The target is the ribonuclease VapC from Actinomycetota.

Target sequence: MADLVVVDTDLVIDFLRGVGPGARLVRELIVSHRLRITAVTAFELRVGTDFLARRDVILRLTRLRTFPLDAASALRAGAVAASLRGAGQDIGLADCMQAGICLNHDLPFATRNRKHFNRVEGLRLLDVAAG

Starting minibinder sequence: MIVVRITSQAGDVVEVSAPKDRDETFDARLDGRPMTVRLEFDEERDEVRVTVDLDGNVVSLTVARRESGDDLYLIMLGPDGEDEFLTVKVEISD

Predicted starting complex, target first:
């Protein structure tokens, strides 16, 4: 059984809009029961402009696939943020939270933003085709 | 004219079409299961709301004119208790 994959918000949005490399990846991960997201992504989807048009899909997708920002994940995210700040390589709080949750579960993270997430020690990144 | 094509994971296809000036409901079967498809066009927003009732499980999405021709997805509860997706393609034409 292949590992679960945590997917960045922009790739989920690709899926909701039916365009881009995220659309096929997310579909494949749903079909193979490997898709996971984080509470950060769930929040961003609720705030985003796609929510009203895709309410049922978003609620169904998030129901049993969302890792929380719990205490362990939050502390791991804080360690990432502190380390990167000390090195002058900040990536933003939301990205640190994504990384912390992924590290807490030891799962790969799929993202188009390799520039930011490559800075996170120990985070496994899944290659996302350019289209 | 609105044309909606719904494709199951197994590859079964249902296609329905309706004029933009009235709501329409269609009875069909998908993978042997009873299905209804309701189309509701919003002229002011140039959008169609597609509501699918597949064997008692109801889901919907709203498709804008700019999304005409795109493969969009619904996720619903399947007969085995696992999530099932449907691919939905909507063509909106004048």
């Amino acid at each position: 059984m292949a590992d679960l994959v945590v997917v960045d918000t922009d790739l989920v949005i690709d899926f909701l809009r039916g365009v881009g490399p995220g659309a096929r990846l997310v579909r494949e991960l749903i079909v193979s029961h490997r898709l996971r997201i984080t509470a950060v992504t769930a929040f961003e989807l609720r705030v985003g402009t796609d929510f009203l048009a895709r309410r049922d899909v978003i609620l169904r997708l998030t129901r049993l696939r969302t890792f929380p920002l719990d205490a362990a994940s939050a502390l791991r995210a804080g360690a990432v943020a502190a380390s990167l700040r000390g090195a002058g390589q900040d990536i933003g709080l939301a990205d640190c939270m994504q990384a912390g949750i992924c590290l807490n579960h030891d799962l790969p993270f799929a993202t188009r933003n390799r520039k930011h997430f490559n800075r996170v020690e120990g985070l496994r990144l899944l290659d996302v085709a350019a289209g | 004219m609105i044309v909606v094509r719904i494709t199951s994971q197994a590859g079964d296809v249902v296609e329905v079409s309706a004029p933009k000036d009235r709501d329409e409901t269609f009875d069909a079967r998908l993978d042997g299961r009873p299905m209804t498809v309701r189309l509701e066009f919003d002229e002011e927003r140039d959008e169609v709301r597609v509501t699918v009732d597949l064997d008692g499980n109801v889901v919907s999405l709203t498709v804008a004119r700019r999304e005409s021709g795109d493969d969009l997805y619904l996720i619903m509860l399947g007969p085995d208790g696992e999530d099932e997706f449907l691919t939905v393609k909507v063509e909106i034409s004048d």

All structures and binding outcomes here are computed predictions, not measurements.

Round 1 makes the substitution F85->L in strand 8 of the binder, where the phenylalanine rests against target R27 and V31. Once leucine is in the sequence, predicted affinity is much higher, and this becomes the best design so far. L85 keeps target R27 and reaches F15 and I30, while binder Q9 picks up target V31. A smaller, branched hydrophobic side chain probably fits this patch better than a flat ring.

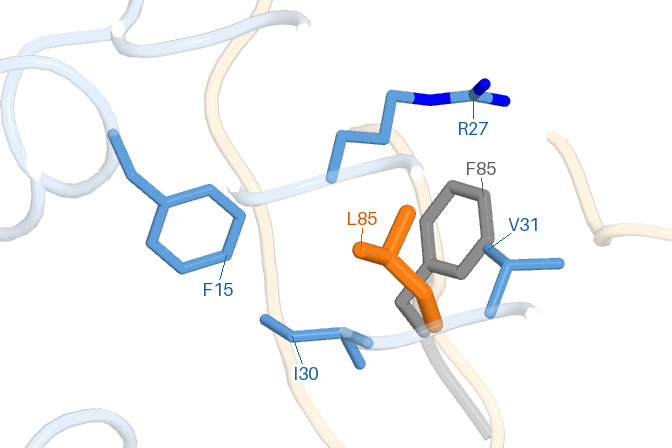
F85->L beside target F15, R27, I30 and V31, with the old side chain in gray, the new one in orange and target residues in blue. Here and below, any dashes link polar atoms that lie close in one sampled model; some don't hold up in repeat predictions, and the text doesn't count them.

Round 2 tries L74->K in strand 7, where the leucine only grazes target V57. Introducing lysine decreases predicted affinity, so L74 stays. The binder shifts: K74 lies against target F15, and although other contacts form, hydrogen bonds from binder S60 to target D56 and from binder T62 to target R54 are lost. A charge here may be hard to accommodate in the original orientation.

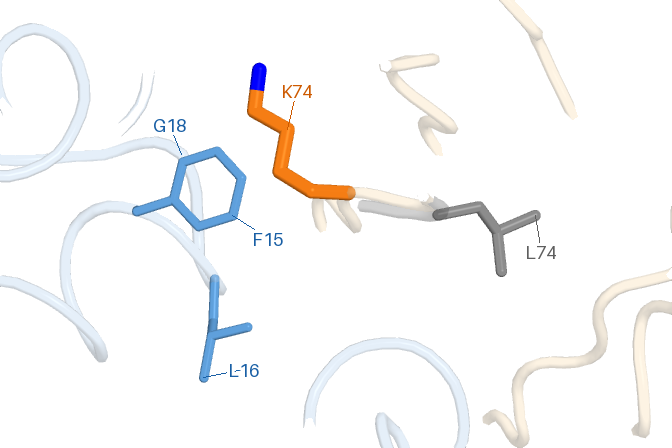
L74->K with target F15, L16 and G18, the old binder overlaid on the new pose.

Round 3 makes E67->Y in a binder loop, replacing a glutamate that forms a salt bridge with target R54. The predicted direction for binding is downward, and E67 is retained. The tyrosine leans on target R17 instead, which apparently does not make up for the lost charge pair.

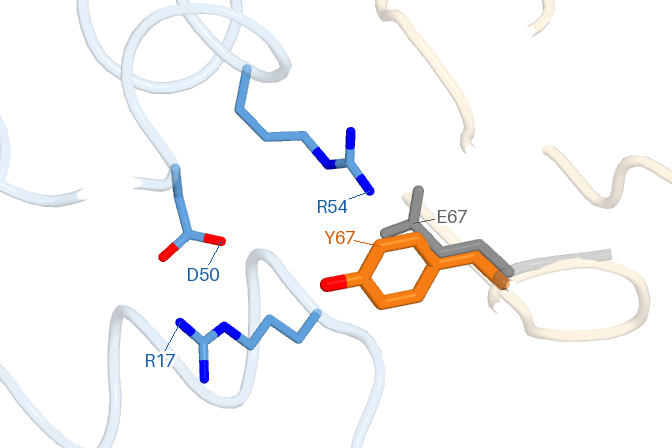
E67->Y with target R17, D50 and R54.

Round 4 combines E67->W and E82->S. Binder E67 pairs with target R54, while E82, in strand 8, touches and hydrogen-bonds to target H33. The pair is predicted to render the binder far less potent, and is dropped. No reliable bound arrangement emerges, so there are no new contacts to interpret. Removing both acidic side chains may be costly, but their effects cannot be separated.

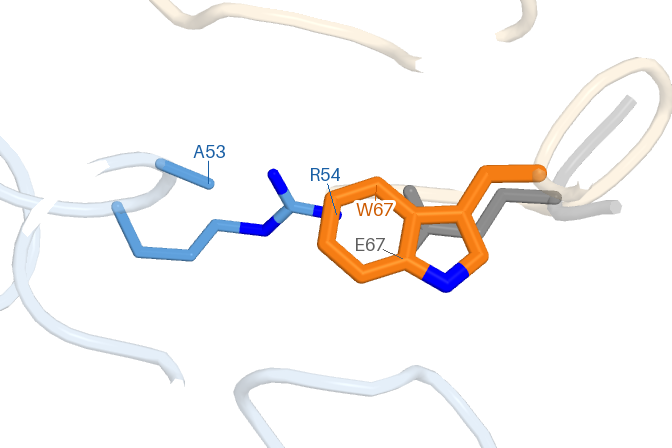
E67->W with target A53 and R54.

Round 5 pairs S60->L with E67->D. Binder S60, in strand 6, hydrogen-bonds to target D56 through both backbone and side chain, and binder E67 bridges to target R54. Our model estimates that the pair diminishes binding, so neither is kept. D67 preserves the salt bridge, whereas L60 retains only the backbone bond. The missing hydroxyl is a plausible cause, though the shorter acid at 67 could also contribute.

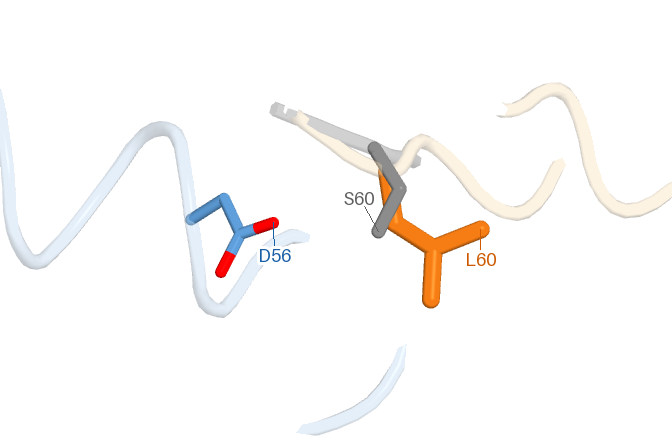
S60->L with target D56.

Round 6 makes N57->E and L61->Y, both in strand 6. The asparagine has only marginal contact with target R60, as the leucine does with target A53 and R54. As a result of these substitutions, computed affinity falls sharply, and both are discarded. E57 gains a salt bridge to target R60, and Y61 hydrogen-bonds to target R54 and presses on R54 and V57. However, binder S60 loses its side-chain bond to target D56. The added bulk may disturb the strand, though neither substitution is tested alone.

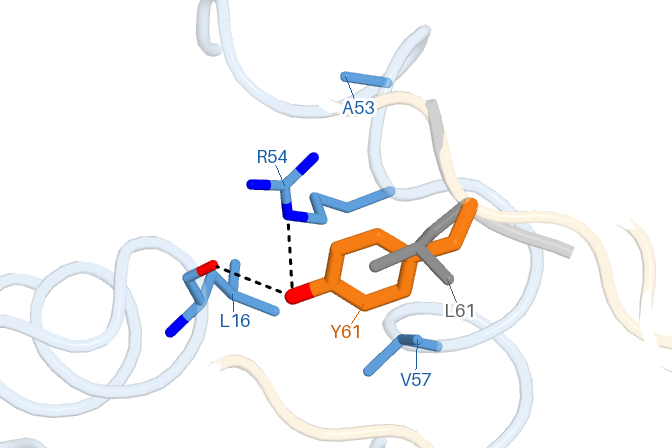
L61->Y with target L16, A53, R54 and V57.

Round 7 tries Y73->H in strand 7, where the tyrosine lies against target F15 and R27. With histidine in place, expected affinity is about unchanged, and the best design so far keeps Y73. H73 touches the same residues, while binder L85 gains target V31 and binder I75 loses target F15. A smaller ring seems able to do much the same job.

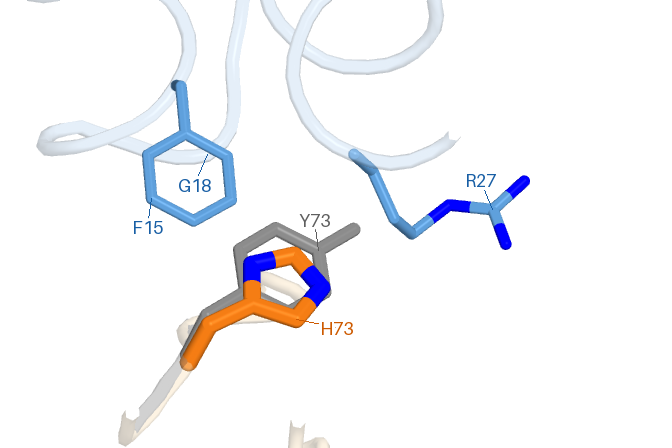
Y73->H with target F15, G18 and R27.

Round 8 makes D83->V in strand 8. The aspartate sits against target R60 and R65, forming a salt bridge with the latter. Introducing valine greatly decreases modelled affinity, so D83 stays. V83 merely brushes target I30 and H33, and binder E82 no longer nestles against H33. Binder residues 57 to 59 now engage target R60, but the result suggests that this arginine-rich spot needs its negative partner.

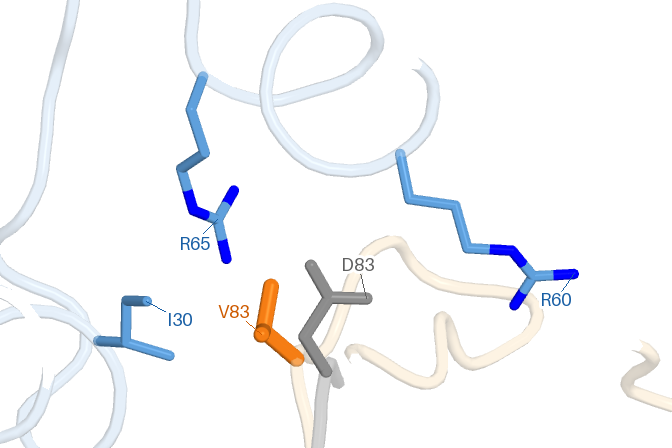
D83->V with target I30, R60 and R65.

Round 9 tests N57->H, at a binder position that just skims target R60. Predicted binding moves in neither direction to speak of, and N57 remains. The histidine makes no lasting contact with the target, so this position probably contributes little.

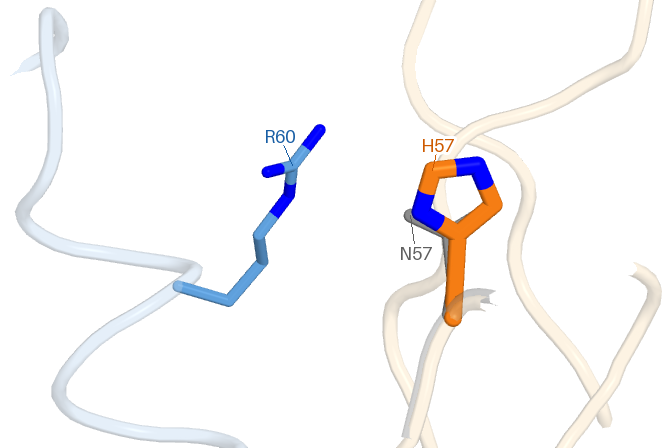
N57->H with target R60.

Round 10 combines L72->F and E82->K. Binder L72, in strand 7, lightly touches target L16, R17, G18 and R54, and binder E82 hydrogen-bonds to target H33. Together they render the binder far less potent in the prediction, and neither is carried forward. F72 settles against target R17 and R54, while K82 still touches H33 but loses the hydrogen bond. Charge reversal facing a basic surface, crowding by the ring, or both could be responsible.

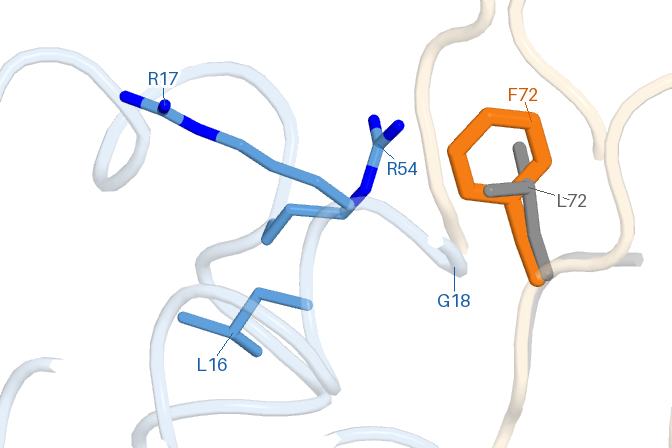
L72->F with target L16, R17, G18 and R54.

Round 11 makes I75->L in strand 7, where the isoleucine nestles among target F15, V57, R60 and L61. Our model estimates essentially no change in binding, so I75 is kept. Leucine holds on to only target R60 and L61, and binder Q9 and L85 lose target V31 and I30, respectively. The contacts do not explain why this costs so little, but retaining a hydrophobic side chain of the same size may suffice.

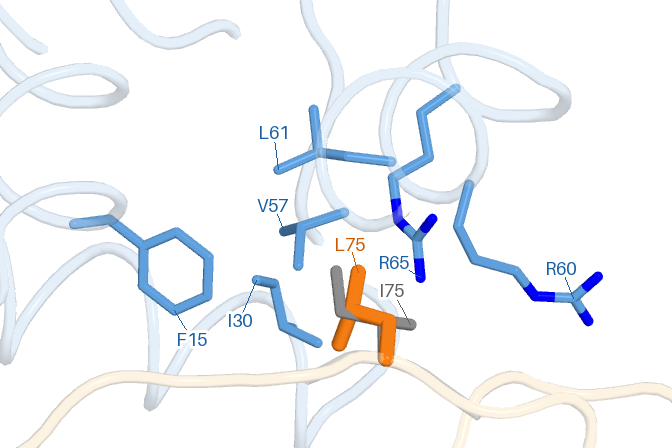
I75->L with target F15, I30, V57, R60, L61 and R65.

Round 12 tries V59->S in strand 6, where the valine presses against target D56. As a result, predicted affinity increases, and the best design so far now carries F85->L and V59->S. The serine only lightly touches target D56 and V57, so no new bond accounts for the gain. It may help simply to remove a branched hydrophobic group from beside a carboxylate.

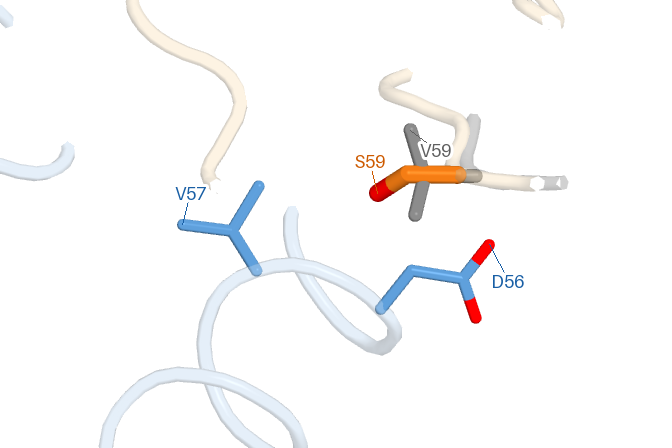
V59->S with target D56 and V57.

Round 13 makes S60->Y, replacing the binder serine whose backbone and hydroxyl both bond to target D56. Once tyrosine is in the sequence, computed affinity is lower, and S60 stays. Y60 rests on D56 without either bond. Binder S59 and V58 gain hydrogen bonds to target D56 and R60, respectively, but binder L77 loses its contact with R60 and D83 its salt bridge to it. As in round 5, a small hydrogen-bonding residue appears better suited here.

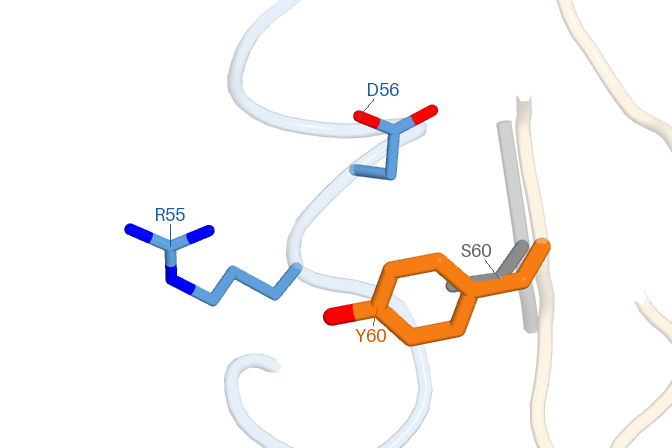
S60->Y with target R55 and D56.

Round 14 combines E82->S and L85->E. Binder E82 touches target H33, and binder L85 now contacts target F15, R27, I30 and V31. Introducing the pair greatly decreases predicted affinity, and it is set aside. The binder cannot be placed on the target with confidence. A carboxylate in a largely hydrophobic patch is a likely problem, but E82->S was also present in round 4 and cannot be cleared.

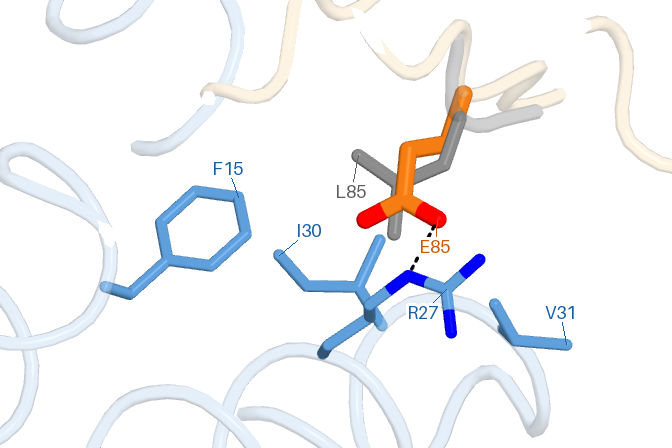
L85->E with target F15, R27, I30 and V31.

Round 15 tests I75->K, at the binder position surrounded by target F15, V57, R60 and L61. The predicted direction for binding is steeply downward, and I75 remains. The bound arrangement is too uncertain to read contacts from. Lysine would presumably put a positive charge among hydrophobic groups and next to an arginine, a penalty that leucine avoids.

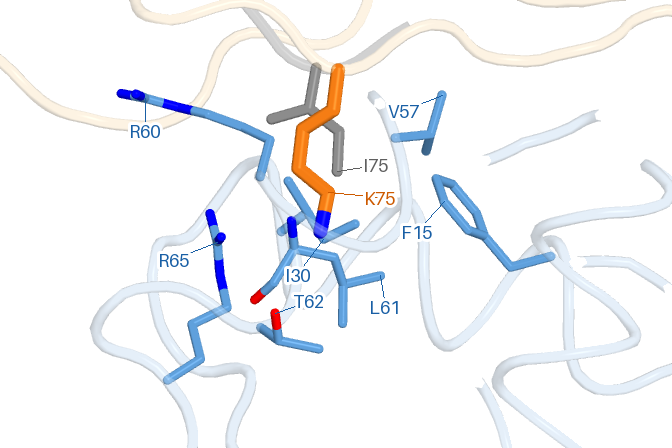
I75->K overlaid on the earlier design's pose, with target F15, I30, V57, R60, L61, T62 and R65.

Round 16 makes N57->D, where the binder asparagine currently has no stable target contact. This renders the binder neither appreciably more nor less potent in the model, so N57 is retained. D57 forms a salt bridge with target R60, but binder D83 loses its own bridge to that arginine. Binder L77 also lets go of R60, and I75 of target F15. The substitution seems to redistribute interactions without a net gain.

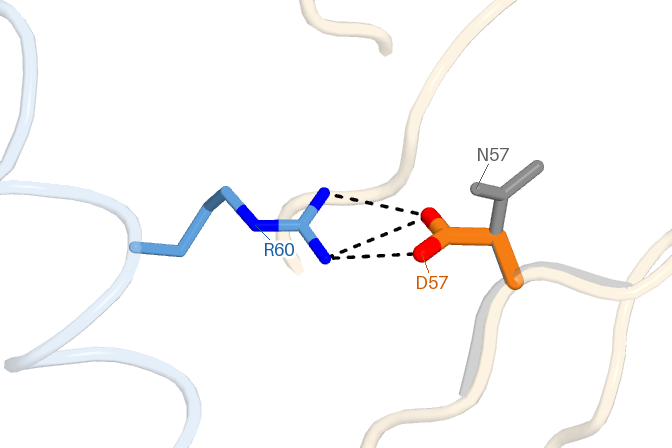
N57->D with target R60.

Round 17 pairs D70->R with Y73->A. Binder D70, in a loop, scarcely reaches target R17, while binder Y73 lies on target F15 and R27 and hydrogen-bonds to R27. Our model estimates that the pair boosts binding, and both join the best design so far. R70 hydrogen-bonds to the backbone of target R17 and lies along V19. A73 still touches target F15, and binder T87 gains a hydrogen bond to target R27, although binder L72 and L77 lose target R54 and R60, respectively. The long arginine may extend the interface while alanine makes room around R27, but neither can be credited alone.

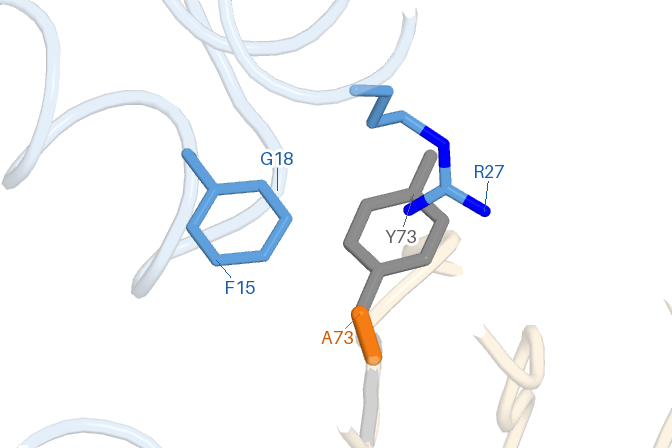
Y73->A with target F15, G18 and R27.

Round 18 makes T62->W and E82->Y. Binder T62, in strand 6, touches target A53 and makes backbone hydrogen bonds to A53 and R54, while binder E82 rests on target H33. With these substitutions, predicted affinity roughly holds, and neither is adopted. W62 and Y82 reproduce the earlier contacts. Position 62 probably tolerates the bulk because it works mainly through its backbone.

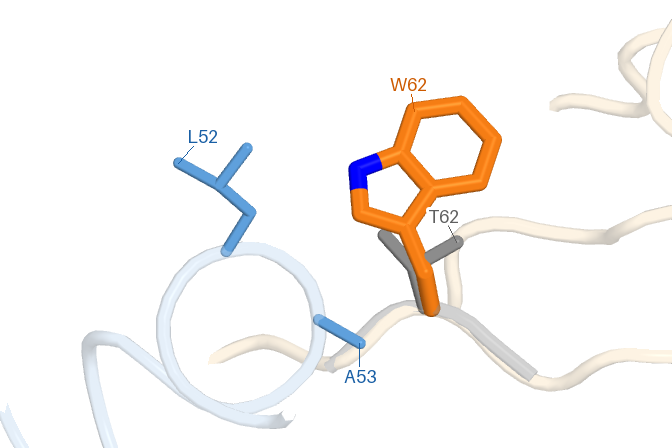
T62->W with target L52 and A53.

The best design overall comes from round 17. It carries F85->L, V59->S, D70->R and Y73->A, and is predicted to bind far better than the start, with a confidently modelled interface.

Final sequence: MIVVRITSQAGDVVEVSAPKDRDETFDARLDGRPMTVRLEFDEERDEVRVTVDLDGNVSSLTVARRESGRDLALIMLGPDGEDELLTVKVEISD

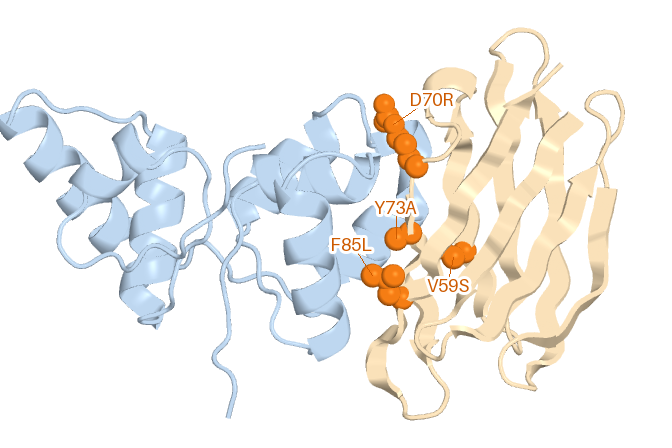
The whole final complex, with the target in pale blue, the binder in pale orange and side chains that differ from the start as orange spheres.

For this target, the predictions favor medium-sized aliphatic side chains at the hydrophobic center: isoleucine or leucine at binder position 75, near target F15, V57, R60 and L61, and leucine over phenylalanine at 85, against target F15, R27 and I30. Around that center they favor acids facing arginines, with binder E67 at target R54 and binder D83 at target R60 and R65. Along strand 6 they favor serines at 59 and 60 beside target D56, with the backbone of 62 bonded to target A53 and R54. Arginine at binder 70 and alanine at 73 are favored as a pair.

The predictions argue against lysine at binder 74 or 75, bulky residues at 60, and loss of the acid at 67 or 83. Glutamate at 85, aromatic rings at 61 or 72, and serine or lysine at 82 are suspect too, though they appear only in paired substitutions. An added salt bridge from binder 57 brings no predicted gain in either variant that forms it, so weigh any new contact against the ones lost alongside it.